User: The target is a helix-turn-helix type 11 domain-containing protein from Gammaproteobacteria.

Target sequence: MTSKPSKTQTSFLRRLLVAHLIENDCNTVLKIVKATGMPRRTAQDTIKALHEIEVIIEQYSKGKYRVIDWGAVNKVWIENNLTHVCNVLSYPCVELELNRRTLE

Starting nanobody, numbered sequentially: QVQLVESGGGLVQAGGSLRLSCAVSGRYFGYSHVGWFRQAPGKEREFVAGISQRGGDTYVADSAKGRFTISRDNAKNSVYLQMDSLKPEDTALYYCAAAYVIFDDEIGLEGGYSYWGQGTQVTVSS

Model: All structures and outcomes here are computed predictions, and none is confirmed by experiment.

User: What happens with nanobody Arg54 to Pro in CDR2, plus Glu106 to Asp and Gly112 to Arg in CDR3?

Model: The candidate ranks far worse and has no reliable pose. In the starting design, which stays the template, Arg54 forms a salt bridge with target Glu58, while Glu106 and the Gly112 backbone hold target Lys48. Proline cannot supply that charge, and the shorter Asp may not reach.

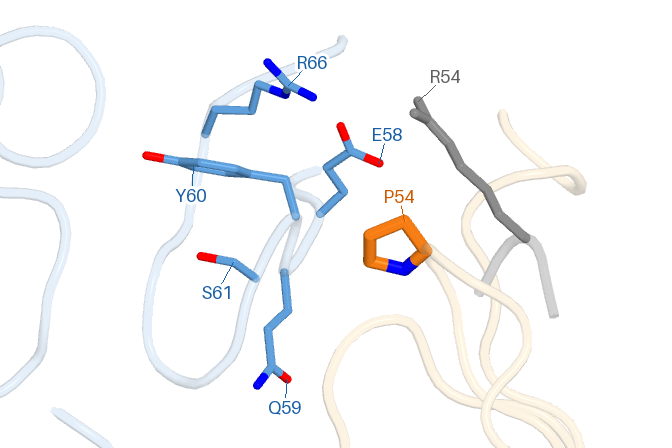
Arg54 to Pro, overlaid on the template pose near target Glu58 and Arg66, with the old side chain gray, the new orange and target residues blue. Only one of the repeated predictions is pictured each time, with dashes for its possible hydrogen bonds; some don't hold up in repeat predictions, and the text doesn't count them.

User: How about Tyr28 to Asn and His33 to Arg in CDR1, with Tyr115 to Asn in CDR3?

Model: It is predicted to bind much worse, with its placement uncertain. Tyr28 lies against target Ile56, Ile68 and Asp69, hydrogen bonding to the last, and Asn may be too small to cover them. His33 and Tyr115 only graze the target.

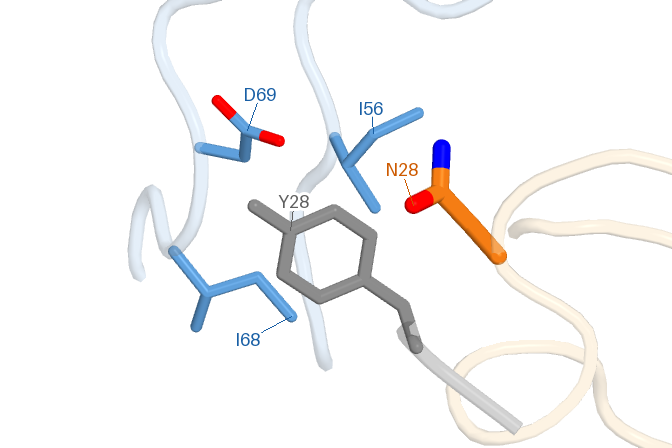
Tyr28 to Asn beside target Ile56, Ile68 and Asp69.

User: And Arg54 to Tyr, Glu106 to Ile and Gly112 to Ala?

Model: These rank far worse, again without a dependable pose. Neutral side chains cannot make the salt bridges to target Glu58 and Lys48, a plausible cause.

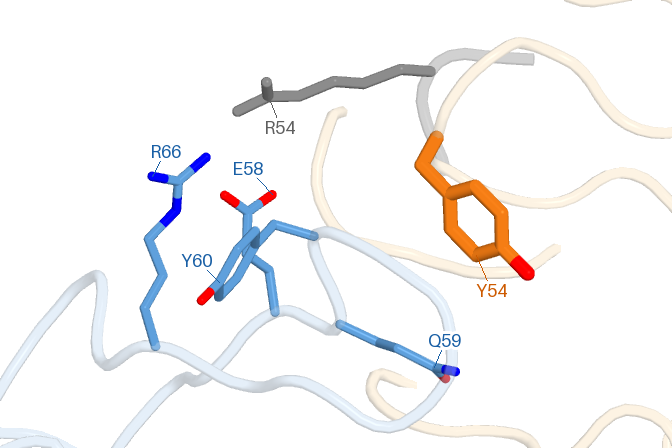
Arg54 to Tyr, overlaid on the template pose near target Glu58 and Arg66.

User: What about Arg54 to Asn with CDR3 Val101 to His?

Model: Predicted binding is far worse, and no clear pose emerges. Val101 nestles among target Ile47, Lys48, Ile57 and Tyr65, a largely nonpolar spot that may not suit a bigger, polar ring. The Arg54 charge also disappears, so either could be responsible.

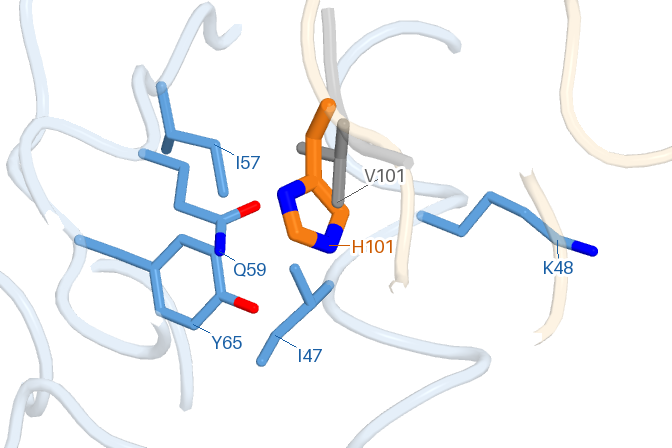
Val101 to His among target Ile47, Lys48, Ile57 and Tyr65.

User: What do Tyr28 to Arg, Tyr115 to Leu and CDR2 Gln53 to Lys do?

Model: Together they rank far worse, leaving the docking unresolved. They replace both the Tyr28 ring and Gln53, which hydrogen bonds to the backbone of target Gln59, but the contacts cannot single out a cause.

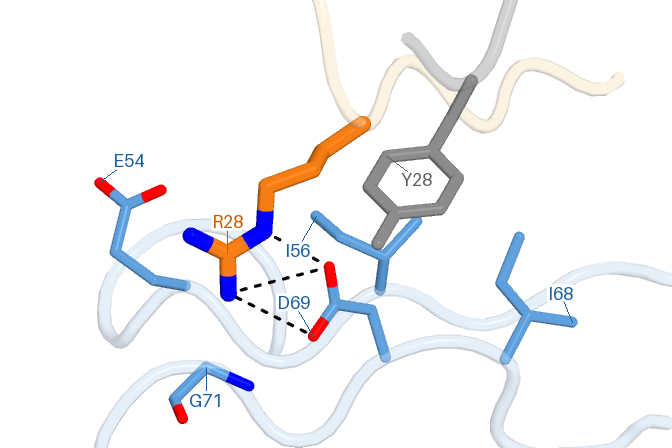
Tyr28 to Arg near target Ile56, Ile68 and Asp69.

User: How do Gly30 to Glu in CDR1, Gly55 to Leu in CDR2 and Asp105 to Gly in CDR3 fare?

Model: This candidate ranks better and becomes the template. None of the old residues has a steady target contact, but Leu55 now rests on target Ser61, and Tyr115 settles against target His51. Glu106 loses its packing on target Lys48. The added surface may help, although Glu30 and Gly105 could act indirectly through loop shape.

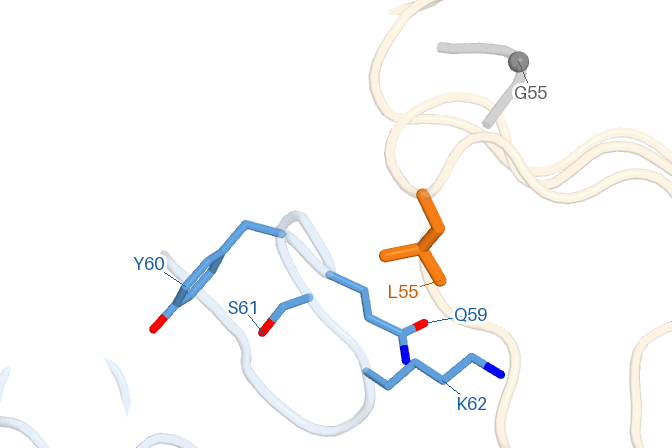
Gly55 to Leu near target Ser61, with the old binder overlaid on the new pose.

User: From there, Tyr28 to Met and CDR3 Phe103 to Ser?

Model: The pair is predicted to bind far worse. The Phe103 ring lies on target Gln44, Ile47 and Lys48, along a helix, whereas neither Ser103 nor Met28 keeps a steady contact. A new hydrogen bond from Ser114 to target His51 apparently cannot offset two vacated patches.

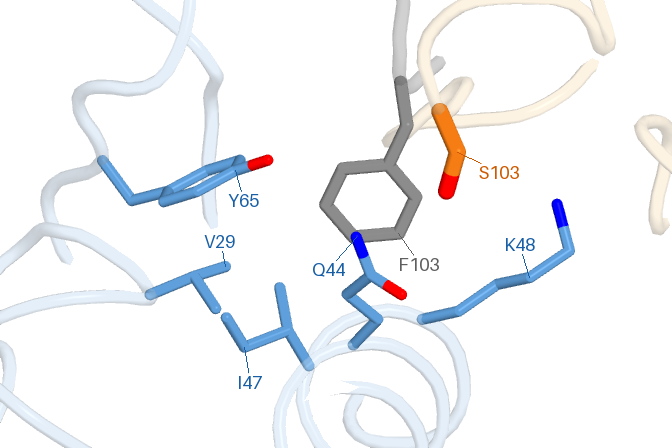
Phe103 to Ser facing target Gln44, Ile47 and Lys48.

User: What about Gln53 to Met, Leu55 to Arg and CDR3 Ser114 to Ala?

Model: That ranks worse. Arg55 gives up the packing on target Ser61 and merely brushes target Gln59, while contacts at 53 and 114 hardly change. The loss may contribute, even though Arg27 gains a salt bridge with target Glu54.

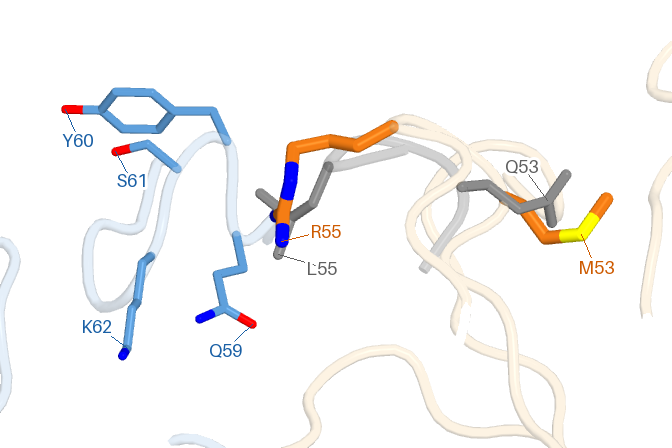
Leu55 to Arg and Gln53 to Met near target Gln59 and Ser61.

User: And Leu55 to Gly, with Gly111 to Glu and Ser114 to Asn in CDR3?

Model: Predicted binding is worse. Asn114 hydrogen bonds to target His51 and Glu111 grazes target Lys48, but Gly55 has no side chain to reach target Ser61. Tyr28, Tyr100 and Val101 also lose some packing, which may outweigh the gains.

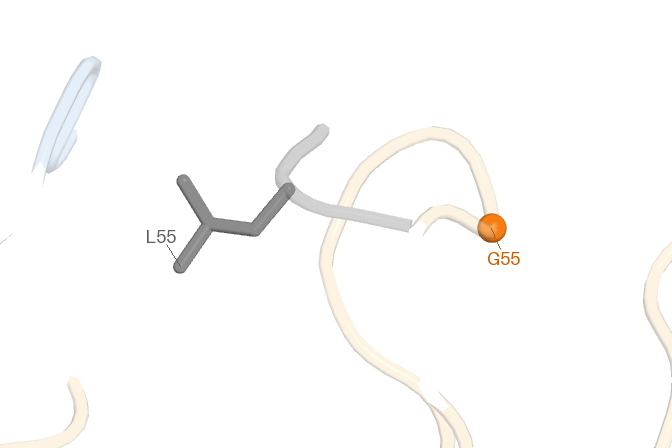
Leu55 to Gly, with the old binder overlaid on the new pose and no target residue near enough to draw.

User: How about Leu55 to Gln, Phe103 to Asn and Gly112 to Ser?

Model: The ranking is about level, so the template stays. Gln55 loses target Ser61, Asn103 only skims the helix, and Glu106 loses its salt bridge. Ser112 keeps the backbone hydrogen bond to target Lys48, and Ile102 gains one to target Gln59, perhaps compensating. Neither Leu55 nor Phe103 seems indispensable.

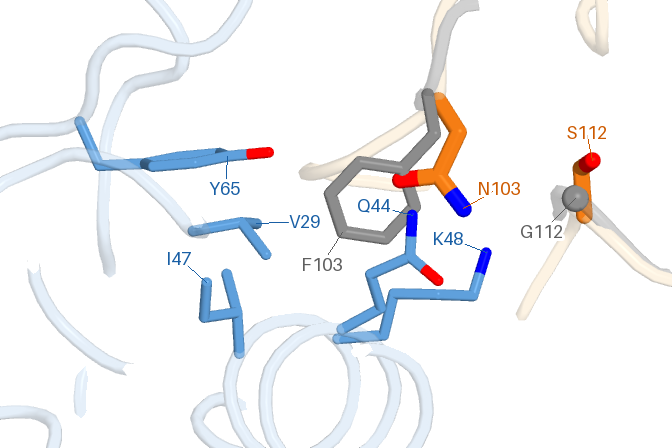
Phe103 to Asn and Gly112 to Ser near target Gln44 and Lys48.

User: What comes of Tyr28 to Gln, CDR1 Tyr31 to Trp and Gly111 to Leu?

Model: They rank far worse, with no trustworthy pose. Gln drops the ring at 28, and Trp may crowd the spot where Tyr31 meets target Glu58 and Ile68. Gly111 has no steady contact to lose.

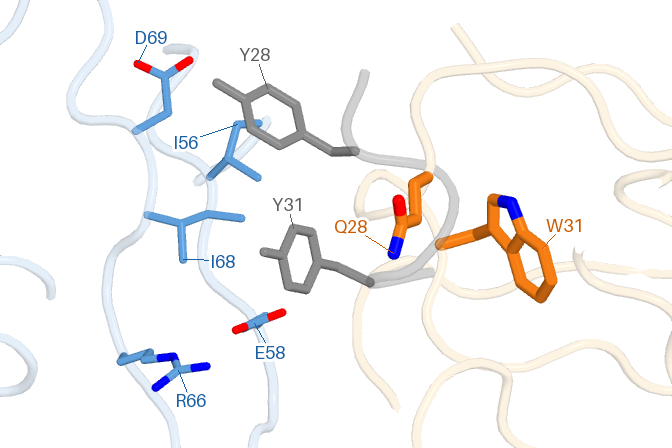
Tyr28 to Gln and Tyr31 to Trp near target Glu58, Ile68 and Asp69.

User: And CDR1 Arg27 to Asn, with Tyr28 to Glu and Phe103 to Ser?

Model: This is predicted to bind far worse and cannot be placed with confidence. Asn removes the Arg27 salt bridge to target Asp69, and Glu28 would bring a negative charge beside that same acid, probably repelling it. The Phe103 ring goes too.

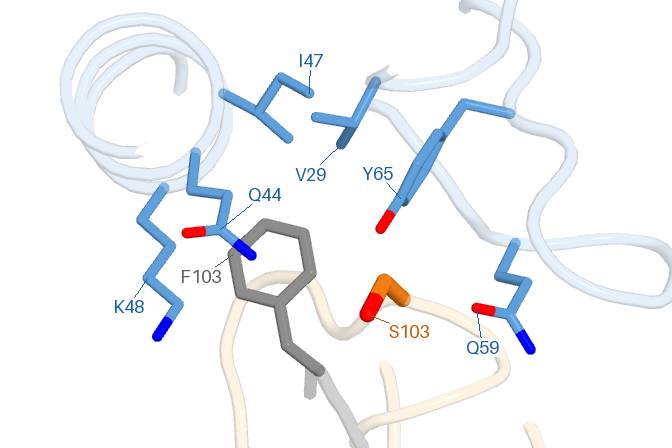
Phe103 to Ser near target Gln44, Ile47 and Lys48.

User: What about Tyr28 to Arg with His33 to Phe?

Model: It ranks better and is the new template. Arg28 lies along target Ile68 and Asp69 and hydrogen bonds to the Ile68 backbone, while Arg27 adds a salt bridge and hydrogen bond with target Glu54. Phe33 makes no steady contact. Long, positive side chains plausibly suit this acidic patch, though the earlier Arg28 candidate shows that context matters.

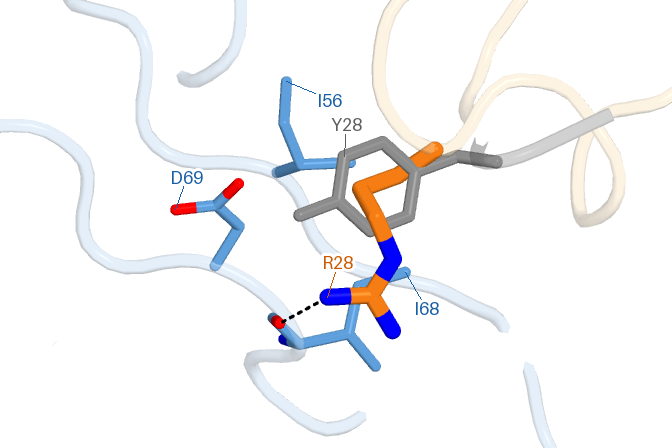
Tyr28 to Arg beside target Ile56, Ile68 and Asp69.

User: How do Tyr31 to Ala and Ser32 to Leu in CDR1 do, with CDR3 Glu110 to Asp?

Model: Predicted binding is better, and all three enter the template. Ala31 keeps target Glu58 but leaves Ile68, and positions 32 and 110 still lack steady contacts. Arg28 gains target Ile56, Leu55 gains target Gln59, and Asp104 pairs with target Lys62, while Val101 and Tyr115 shed some packing. The smaller Ala may let the loops resettle.

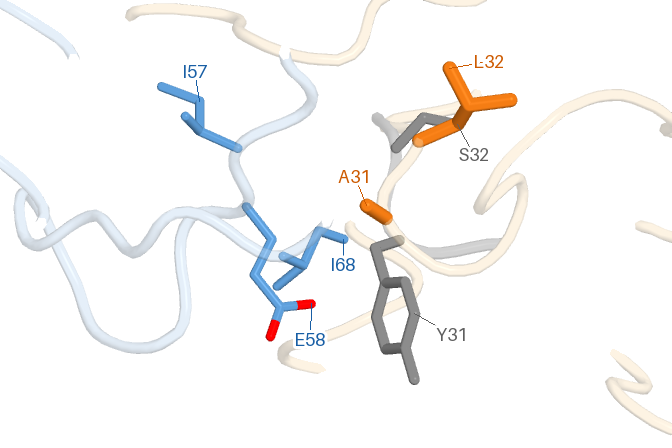
Tyr31 to Ala and Ser32 to Leu near target Glu58 and Ile68.

User: What about Arg54 to His, Leu55 to Trp and Glu106 to Tyr?

Model: The candidate ranks far worse. His54 still hydrogen bonds to target Glu58, but the salt bridges at 54 and 106 are both gone. Trp55 packs only on target Tyr60, where Leu spans Gln59 to Ser61, and Phe103 loses much of its packing. Bulk seems a poor replacement for paired charges.

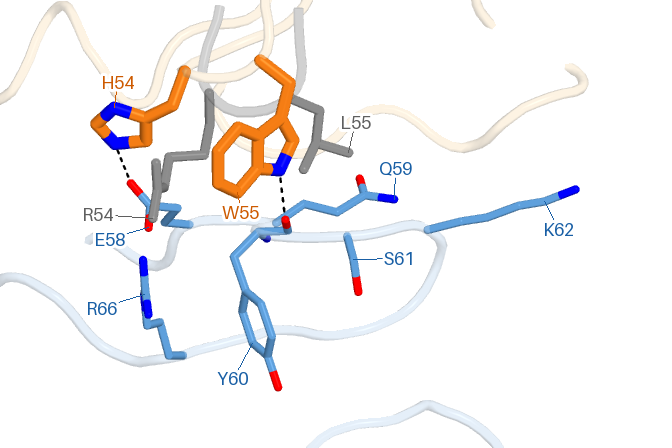
Leu55 to Trp and Arg54 to His near target Glu58, Tyr60 and Ser61.

User: And Ala31 to Leu, CDR2 Tyr59 to His and Phe103 to Val?

Model: These are predicted to bind much worse. Leu31 reaches target Ile68, but Arg28 loses its hydrogen bond there and Leu55 loses packing. Val103 keeps only target Lys48, whereas Phe also covers Val29, Gln44 and Ile47. His59 drops a faint contact with target Lys62. The scattered losses probably add up.

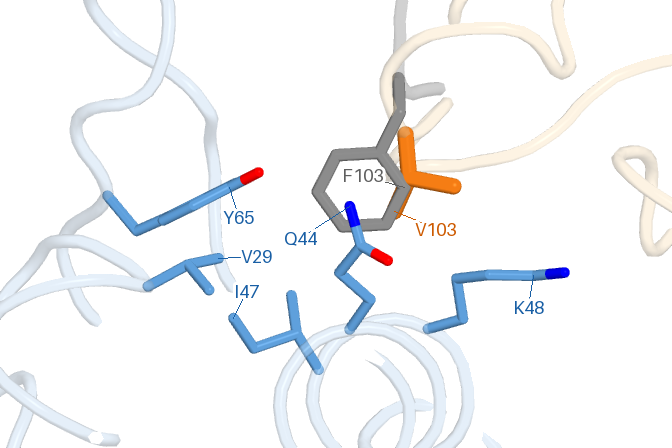
Phe103 to Val facing target Val29, Gln44, Ile47 and Lys48.

User: How does Arg27 to His with CDR3 Ile102 to Leu compare?

Model: It ranks worse. His27 keeps target Ile56 and hydrogen bonds to Asp69, but, being shorter and mostly neutral, lacks the salt bridges to target Glu54 and Asp69. That is the likelier cause, since position 102 is marginal with either residue.

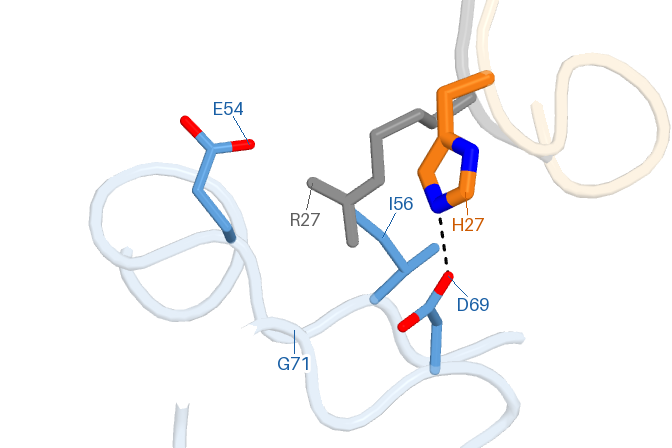
Arg27 to His near target Glu54, Ile56 and Asp69.

User: What about Phe103 to Thr, Asp104 to Phe and Tyr115 to Ile, all in CDR3?

Model: Predicted binding is far worse, with no convincing pose. The substitutions remove the ring on the helix, the charge paired with target Lys62 and the hydroxyl that could bond to target His51, and their effects cannot be separated.

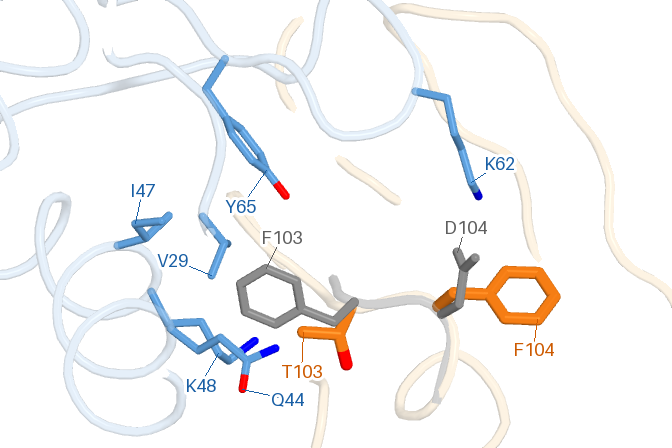
Phe103 to Thr and Asp104 to Phe, overlaid on the template pose near target Lys48 and Lys62.

User: And Arg27 to Leu, Gly112 to Leu and Tyr115 to Thr?

Model: That ranks far worse. Leu27 and Thr115 lose steady contact, and although Leu112 leans on target Lys48, the backbone hydrogen bonds to it from 112 and Val101 vanish. Arg28 picks up a salt bridge with target Asp69, apparently too little to compensate.

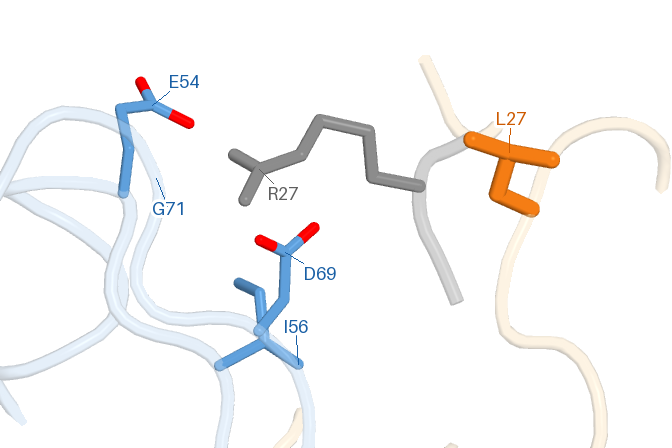
Arg27 to Leu near target Glu54, Ile56 and Asp69.

User: Which design is best overall, and what does this target want?

Model: The best is the template carrying Tyr28 to Arg, Gly30 to Glu, Tyr31 to Ala, Ser32 to Leu, His33 to Phe, Gly55 to Leu, Asp105 to Gly and Glu110 to Asp. It ranks far better than the start, with a confidently predicted interface.

Its sequence: QVQLVESGGGLVQAGGSLRLSCAVSGRRFEALFVGWFRQAPGKEREFVAGISQRLGDTYVADSAKGRFTISRDNAKNSVYLQMDSLKPEDTALYYCAAAYVIFDGEIGLDGGYSYWGQGTQVTVSS

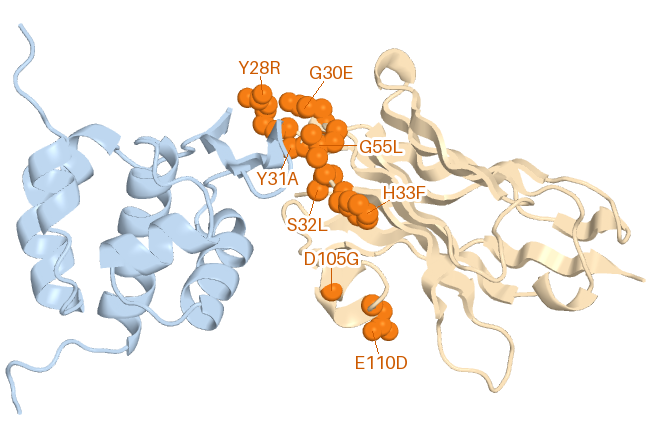
The final complex, with the target pale blue, the binder pale orange and side chains that differ from the start as orange spheres.

No substitution is tested alone, so individual preferences are inferences. The predictions favor complementary charges: Arg27 between target Glu54 and Asp69, Arg54 at target Glu58, Asp104 at target Lys62 and Glu106 at target Lys48. Arg28 supplies a long side chain across target Ile56 and Ile68, with small Ala31 nearby.

They also favor nonpolar packing, with Leu55 along target Gln59 to Ser61, compact Val101 by target Ile47 and Ile57, and Phe103 on the helix, though Asn there is tolerated in one combination. Tyr100 and Tyr115 meet target His51, and the backbones of Val101 and Gly112 hydrogen bond to target Lys48.

The predictions argue against removing the charge at 27 or 54, putting an acid at 28, or adding bulk at 31, 101 or 112.